# Redesigning a minibinder for a manganese transport regulator

The target was the manganese transport regulator from Bacillales.

Target sequence: MKPTPSMEDYLEKVYLLIKNKGYARSADMASLLDVNPSSVTKMIQKLGEMGYINYEKYRGITLTTKGEQAAKSLVEKHQILEELLRRIGVDEDKIYHEVEGIEHYISDQTVERLSNLIDFFNKHQAIQNSFMNFRNNEKKHF

Starting minibinder: SSKDPVTPEDFELLDEAVEEALEYEEQYDFKAYLDNEDPRKGYKIGKSLRAFVTSPEYKKLSLKERLKEYNLRVDKLYPQAEFVKRKEAQ

Predicted complex (target, then binder):
Amino acid sequence: MKPTPSMEDYLEKVYLLIKNKGYARSADMASLLDVNPSSVTKMIQKLGEMGYINYEKYRGITLTTKGEQAAKSLVEKHQILEELLRRIGVDEDKIYHEVEGIEHYISDQTVERLSNLIDFFNKHQAIQNSFMNFRNNEKKHF
Amino acid sequence: SSKDPVTPEDFELLDEAVEEALEYEEQYDFKAYLDNEDPRKGYKIGKSLRAFVTSPEYKKLSLKERLKEYNLRVDKLYPQAEFVKRKEAQ
Repeated sequence: MKPTPSMEDYLEKVYLLIKNKGYARSADMASLLDVNPSSVTKMIQKLGEMGYINYEKYRGITLTTKGEQAAKSLVEKHQILEELLRRIGVDEDKIYHEVEGIEHYISDQTVERLSNLIDFFNKHQAIQNSFMNFRNNEKKHF
Repeated sequence: SSKDPVTPEDFELLDEAVEEALEYEEQYDFKAYLDNEDPRKGYKIGKSLRAFVTSPEYKKLSLKERLKEYNLRVDKLYPQAEFVKRKEAQ
């Protein structure tokens, strides 16, 4: 069963909390996601039933191997989409919000292709510069 | 969702989280002492949490306000606990 967008958001946030400060508790999730503790408990129970997480007294929320793999993939997808938007000239202050709005609907294949495009620009900086010049000359109003 | 009504279960769940943190703090302070860390720093933070959650001021707070204060105080405790956890893993 594939995680819903809401479940993916939880997994991503749990992973980042553990990576950044070493733990993830239900109260952290409630504050971070601006939801009631009972909503977090229900989601944690569902993610546990699906084999993505465990809950341990004192340690809080932990990721299973399946959960960690899924969360890492979601974090990588988020980072690739942020870099893409940055490379095409989207204003930095818009990038996070716009990626949050689309990331759960982008297939793994699409992310791989976008990663390839980013890698190509990295290896061919003159082409990246030409793209930016082209964009400035071909402006459209939206 | 933050739009859902707050229920007594929400308060009970936060109370459980507070008790868990207090129990963790007791274990952390003792272990930090045994590992020759600065146990008085962790000990004072834990006493502050217990004093706060038993205070009349805490009892007047809304659920959101309690969550904010809990996380602020427990985050101070967890930086100390994270250091101890890293030493335990060695």

All structures and binding effects described here were computed, and none was measured in an experiment.

Variant 1. Changing Ala17 to Asp in the binder's first helix gave a large predicted gain. Alanine had made no lasting contact, whereas aspartate formed a salt bridge and a backbone hydrogen bond with the target's Arg25. Binder Tyr78 also came to rest against target Tyr58. Placing a negative charge beside the positive arginine probably drove the gain, and this variant became the current lead.

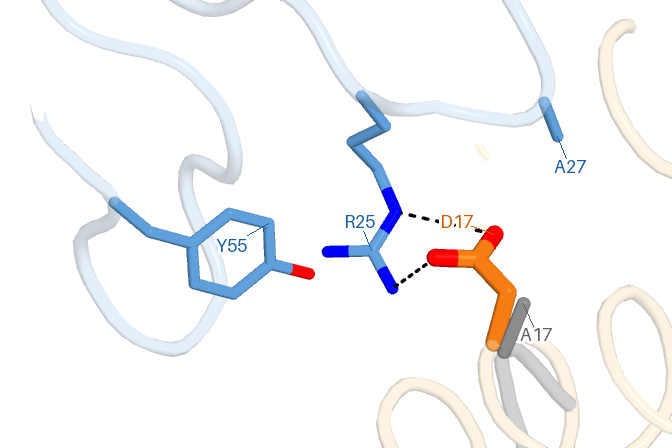
Ala17 to Asp near target Arg25, Ala27 and Tyr55, with the old side chain in gray, the new one in orange and target residues in blue. The close-ups each come from a single predicted structure, whose polar contacts are dashed; some don't hold up in repeat predictions, and the text doesn't count them.

Variant 2. With Gly46 to Met in the binder's second helix and Val74 to Thr in its fifth, predicted binding was much weaker. Position 46 had no regular contact before or after. Valine had grazed target Tyr23 and Arg25, while threonine grazed only Tyr23. Arg25 also lost its bonds to binder Asp17 and Tyr78, a plausible cost that could not be assigned to either substitution alone.

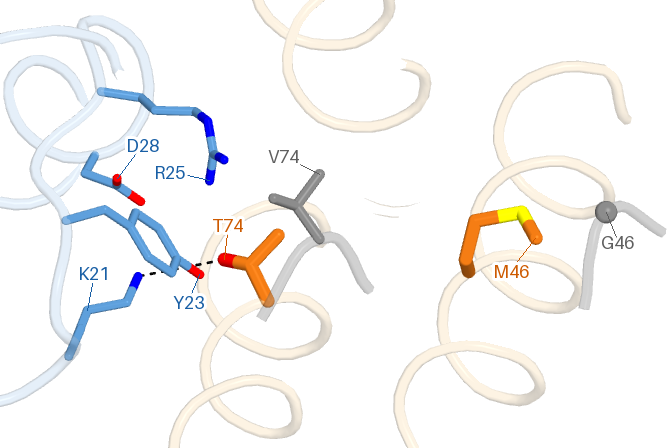
Val74 to Thr and Gly46 to Met, with target Lys21, Tyr23, Arg25 and Asp28.

Variant 3. Pro39 to Val, in a binder loop, came out far behind in the prediction. The proline had no sustained contact with the target, yet the variant could not be placed reliably against it. Proline restricts the backbone, so it may have helped hold the binder's shape.

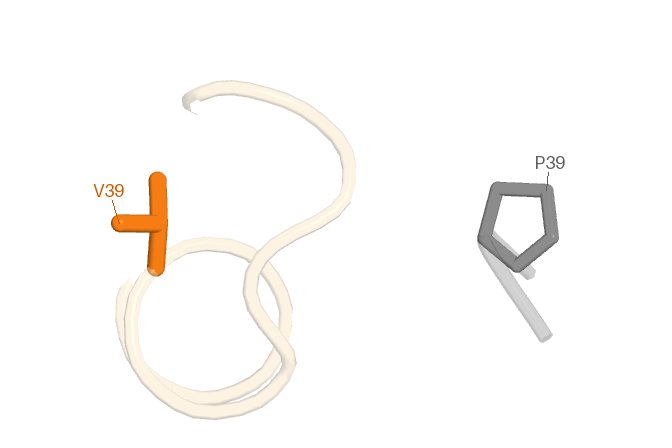
Pro39 to Val, overlaid on the earlier pose, with no target residue close enough to draw.

Variant 4. Asn36 to Asp, in the same binder loop, was predicted to impair binding severely. The asparagine had not engaged the target, and the variant yielded no trustworthy complex. Contacts did not explain this, though the added negative charge might have unsettled the loop.

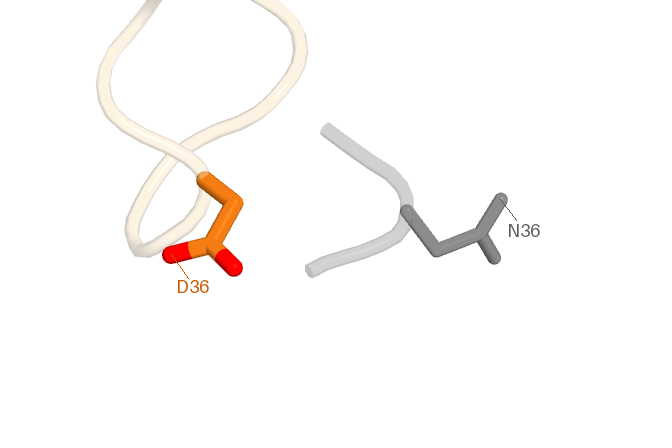
Asn36 to Asp, overlaid on the earlier pose, with no target residue in range.

Variant 5. Combining Val74 to Thr with Lys76 to Tyr, both in the binder's fifth helix, produced a predicted loss. Position 76 made no persistent contact in either form. Thr74 and binder Asn71 gained hydrogen bonds to target Arg25, but Asp17 lost both of its bonds to that arginine. As in variant 2, threonine's arrival coincided with the salt bridge's disappearance, suggesting that it disturbed Arg25, although it was not tested alone.

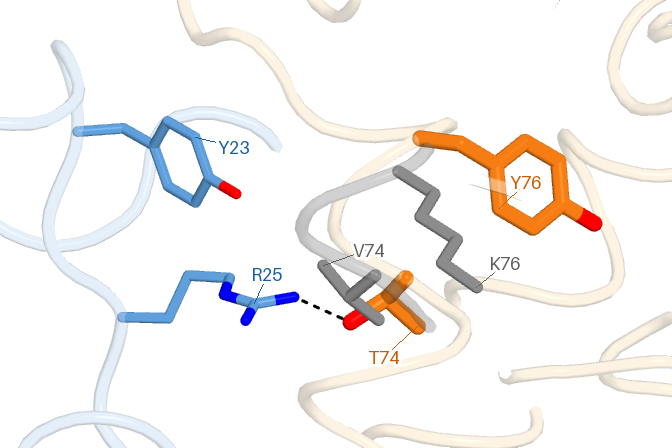
Val74 to Thr and Lys76 to Tyr, with target Tyr23 and Arg25.

Variant 6. The binder carrying Tyr28 to Phe and Val74 to Thr was far inferior by the score. Tyr28, in a loop, had no regular target contact, and Val74 had only brushed target Tyr23 and Arg25. No dependable binding position emerged, and this pair alone could not show which substitution was responsible.

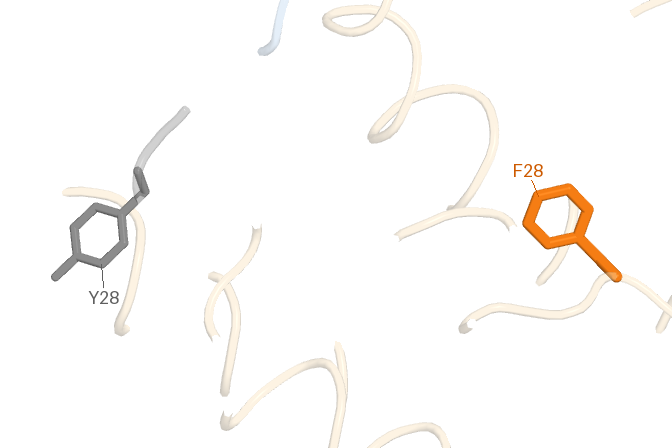
Tyr28 to Phe, overlaid on the earlier pose, with no target residue close enough to show.

Variant 7. Phe83 to Tyr, in the binder's fifth helix, left predicted binding essentially unchanged. Phenylalanine had lain against target Arg59, while tyrosine kept no consistent contact. That interaction seemed to contribute little, and the current lead stayed in place.

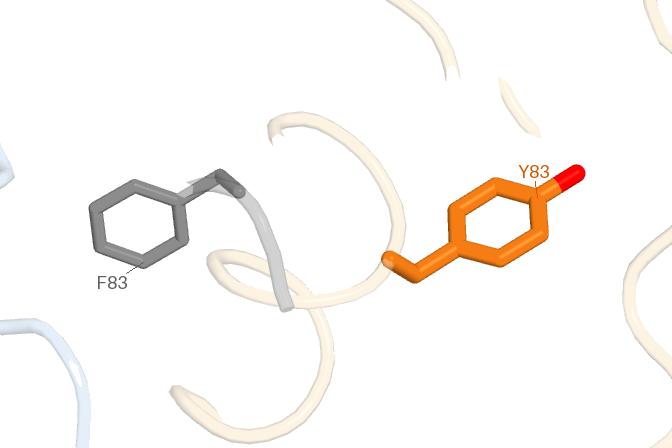
Phe83 to Tyr, with the old binder overlaid on the new pose and no target residue in range.

Variant 8. Predicted binding was weaker after the binder's Asp17 to Phe substitution. The ring settled against target Ser26, Ala27 and Pro37, but the bonds to Arg25 were gone. Binder Gln27 also lost its hydrogen bond to target Tyr58, and binder Tyr78 lost its hydrogen bond to Arg25 and its contact with Tyr58. The new packing apparently could not repay those losses. Having outperformed both alanine and phenylalanine, aspartate seemed to suit this site through its charge.

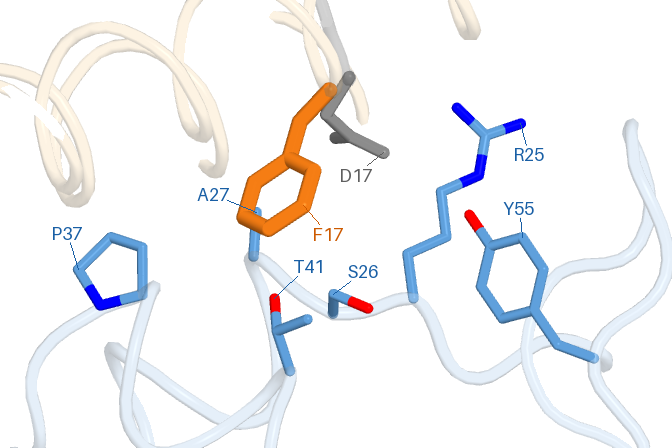
Asp17 to Phe among target Arg25, Ser26, Ala27, Pro37, Thr41 and Tyr55.

Variant 9. A large predicted loss followed Asp75 to Tyr in the binder's fifth helix. Aspartate had formed a salt bridge with target Lys21 and a hydrogen bond with Tyr23, despite sitting near the like-charged Asp28. With tyrosine, no reliable complex was found. The bulky, neutral ring could not replace the charge pair, which probably mattered more than relief from any repulsion.

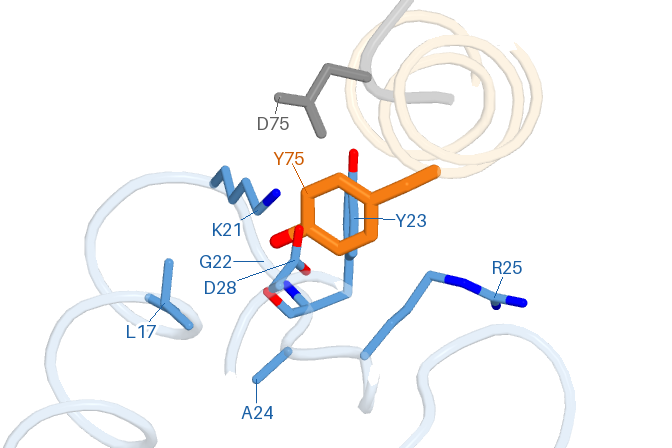
Asp75 to Tyr, overlaid on the earlier pose, with target residues including Lys21, Tyr23, Arg25 and Asp28.

Variant 10. Together, Leu67 to Thr and Asn71 to Phe in the binder's fifth helix came out far behind in the prediction. Leucine had nestled against target Ala27, Ala30 and Pro37, while asparagine had touched Ala27 and hydrogen-bonded to its backbone. The variant's placement was uncertain. Threonine offers less nonpolar surface, and a phenylalanine side chain cannot make that hydrogen bond, so either could have been costly.

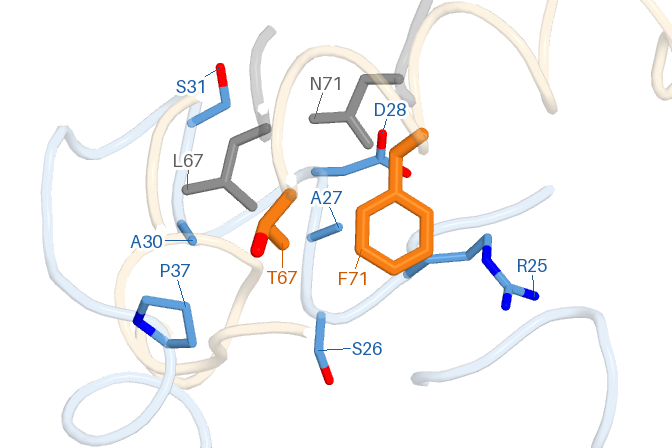
Leu67 to Thr and Asn71 to Phe, overlaid on the earlier pose, with target residues including Ala27, Ala30 and Pro37.

Variant 11. Ala51 to Ser in the binder's third helix, paired with Glu82 to Asp in its fifth, was predicted to improve binding. Neither position held a contact with the target before or after, so the interface offered no explanation and neither substitution could claim the credit. Both joined Asp17 in the current lead.

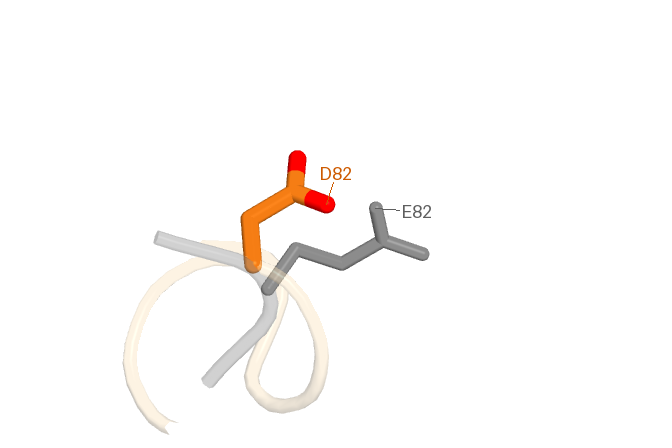
Glu82 to Asp, with no target residue near enough to draw.

Variant 12. Leu14 to Ile in the binder's first helix, with Lys64 to Phe in its fifth, made predicted binding much weaker. Leu14 had only skimmed target Ala27, whereas Lys64 had formed a salt bridge with target Asp34. The variant had no convincing binding arrangement. Removing the charge pair was a likely cause, though isoleucine, which suits helices less well than leucine, may have contributed.

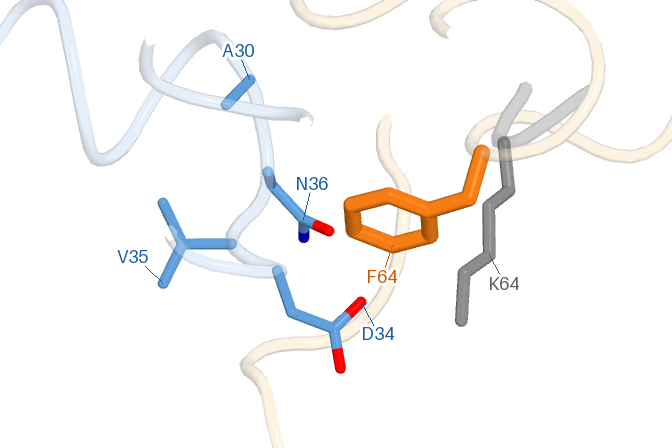
Lys64 to Phe beside target Ala30, Asp34, Val35 and Asn36.

Variant 13. Gln27 to Met, in the binder's first helix, was far inferior by the score. Glutamine had both leaned on target Tyr58 and hydrogen-bonded to it, but methionine kept only the packing. The binder moved on the target, and although its Val74 now pressed against target Arg25, its Asp17 and Tyr70 lost their bonds to that arginine. The glutamine's amide may therefore have helped align the wider interface.

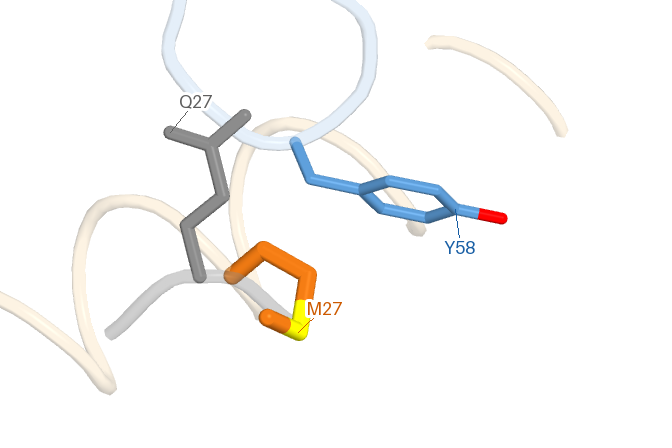
Gln27 to Met beside target Tyr58, with the old binder overlaid on the new pose.

Variant 14. Asp4 to Lys, in the loop at the binder's start, and Val74 to Thr together brought a large predicted loss. In the current lead, Asp4 had lightly touched target Asn36 and Ser39, and Val74 had done the same with Tyr23 and Arg25. The variant could not be positioned with confidence. The charge reversal may have hurt, but all four variants containing Thr74 had fallen behind, so it too was suspect.

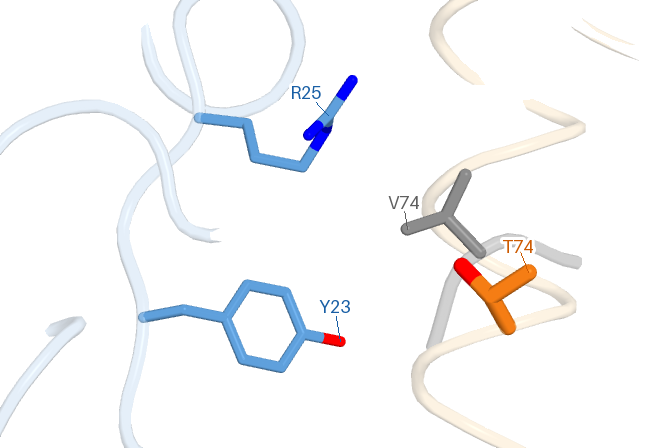
Val74 to Thr, overlaid on the earlier pose, with target Tyr23 and Arg25.

Variant 15. On its own, the binder's Tyr28 to Phe substitution was predicted to impair binding greatly. Again no reliable complex emerged, suggesting that this change could have accounted for variant 6 without Thr74. Since Tyr28 had no lasting target contact, its hydroxyl may have supported the binder's own structure.

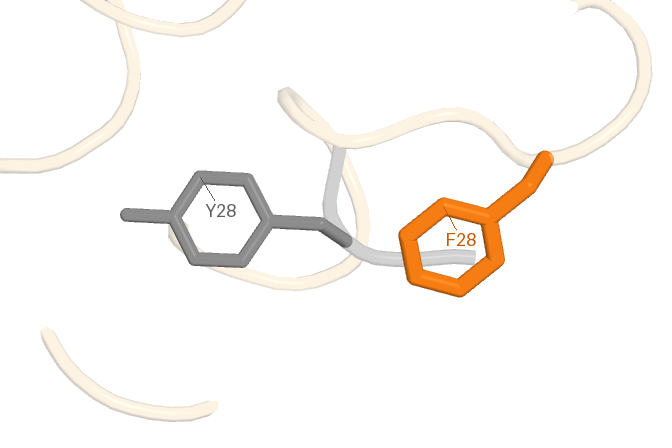
Tyr28 to Phe, overlaid on the earlier pose, with no target residue in range.

Variant 16. Pro79 to Gln, in the binder's fifth helix, came out ahead in the prediction. Neither residue engaged the target consistently. Binder Tyr70 even lost its hydrogen bond to target Arg25, and binder Phe83 its contacts with target Tyr23 and Arg59, so contacts did not explain the gain. Proline lacks the backbone NH used in helical hydrogen bonding, and replacing it may have relaxed the helix. The substitution was kept.

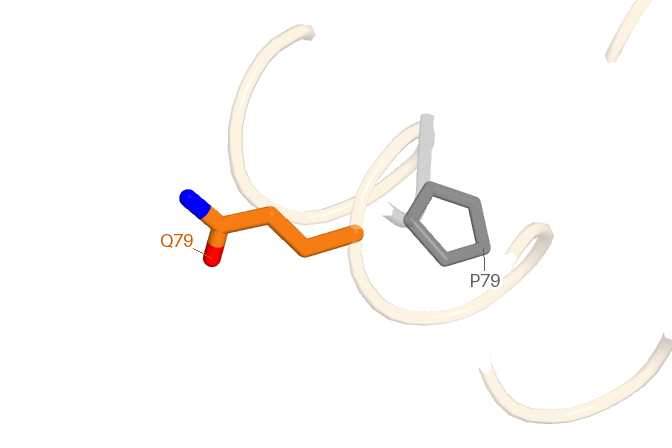
Pro79 to Gln, with no target residue close enough to show.

That last variant was the best overall. It carried Ala17 to Asp, Ala51 to Ser, Pro79 to Gln and Glu82 to Asp. Its interface was modelled with confidence, and its predicted binding was much stronger than that of the starting design.

Final minibinder: SSKDPVTPEDFELLDEDVEEALEYEEQYDFKAYLDNEDPRKGYKIGKSLRSFVTSPEYKKLSLKERLKEYNLRVDKLYQQADFVKRKEAQ

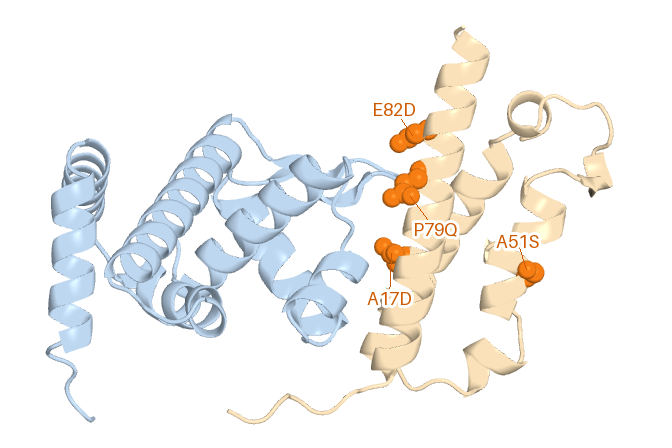
The final complex, with the target in pale blue, the binder in pale orange and side chains that differ from the start as orange spheres.

For this target, the predictions favored a binder that met exposed charges with opposite ones, using its first and fifth helices. The clearest preferences were for aspartate at binder position 17, facing target Arg25, and at 75, facing Lys21. Lysine at 64, opposite target Asp34, also appeared useful, though it was only changed as part of a pair.

Around target Tyr58, the predictions favored side chains that could both pack and hydrogen-bond. Binder Gln27 was the tested example, joined in the final model by Glu20, Glu23 and Tyr78, with Glu20 and Glu23 also pairing with target Arg25 and Lys57, respectively. The nonpolar patch of target Ala27, Ala30 and Pro37 was covered by binder Leu13, Leu63, Leu67 and Tyr70. At its edges, binder Asn71 hydrogen-bonded to the target's Ala27 backbone and binder Asp10 to target Ser38. Most of these surrounding contacts were not tested individually.

The predictions argued against trading polar contacts for hydrophobic bulk and, less conclusively, against threonine at binder position 74. They also favored keeping the binder's loop residues Tyr28, Asn36 and Pro39, along with its new Ser51, Gln79 and Asp82, even though none held a regular contact with the target.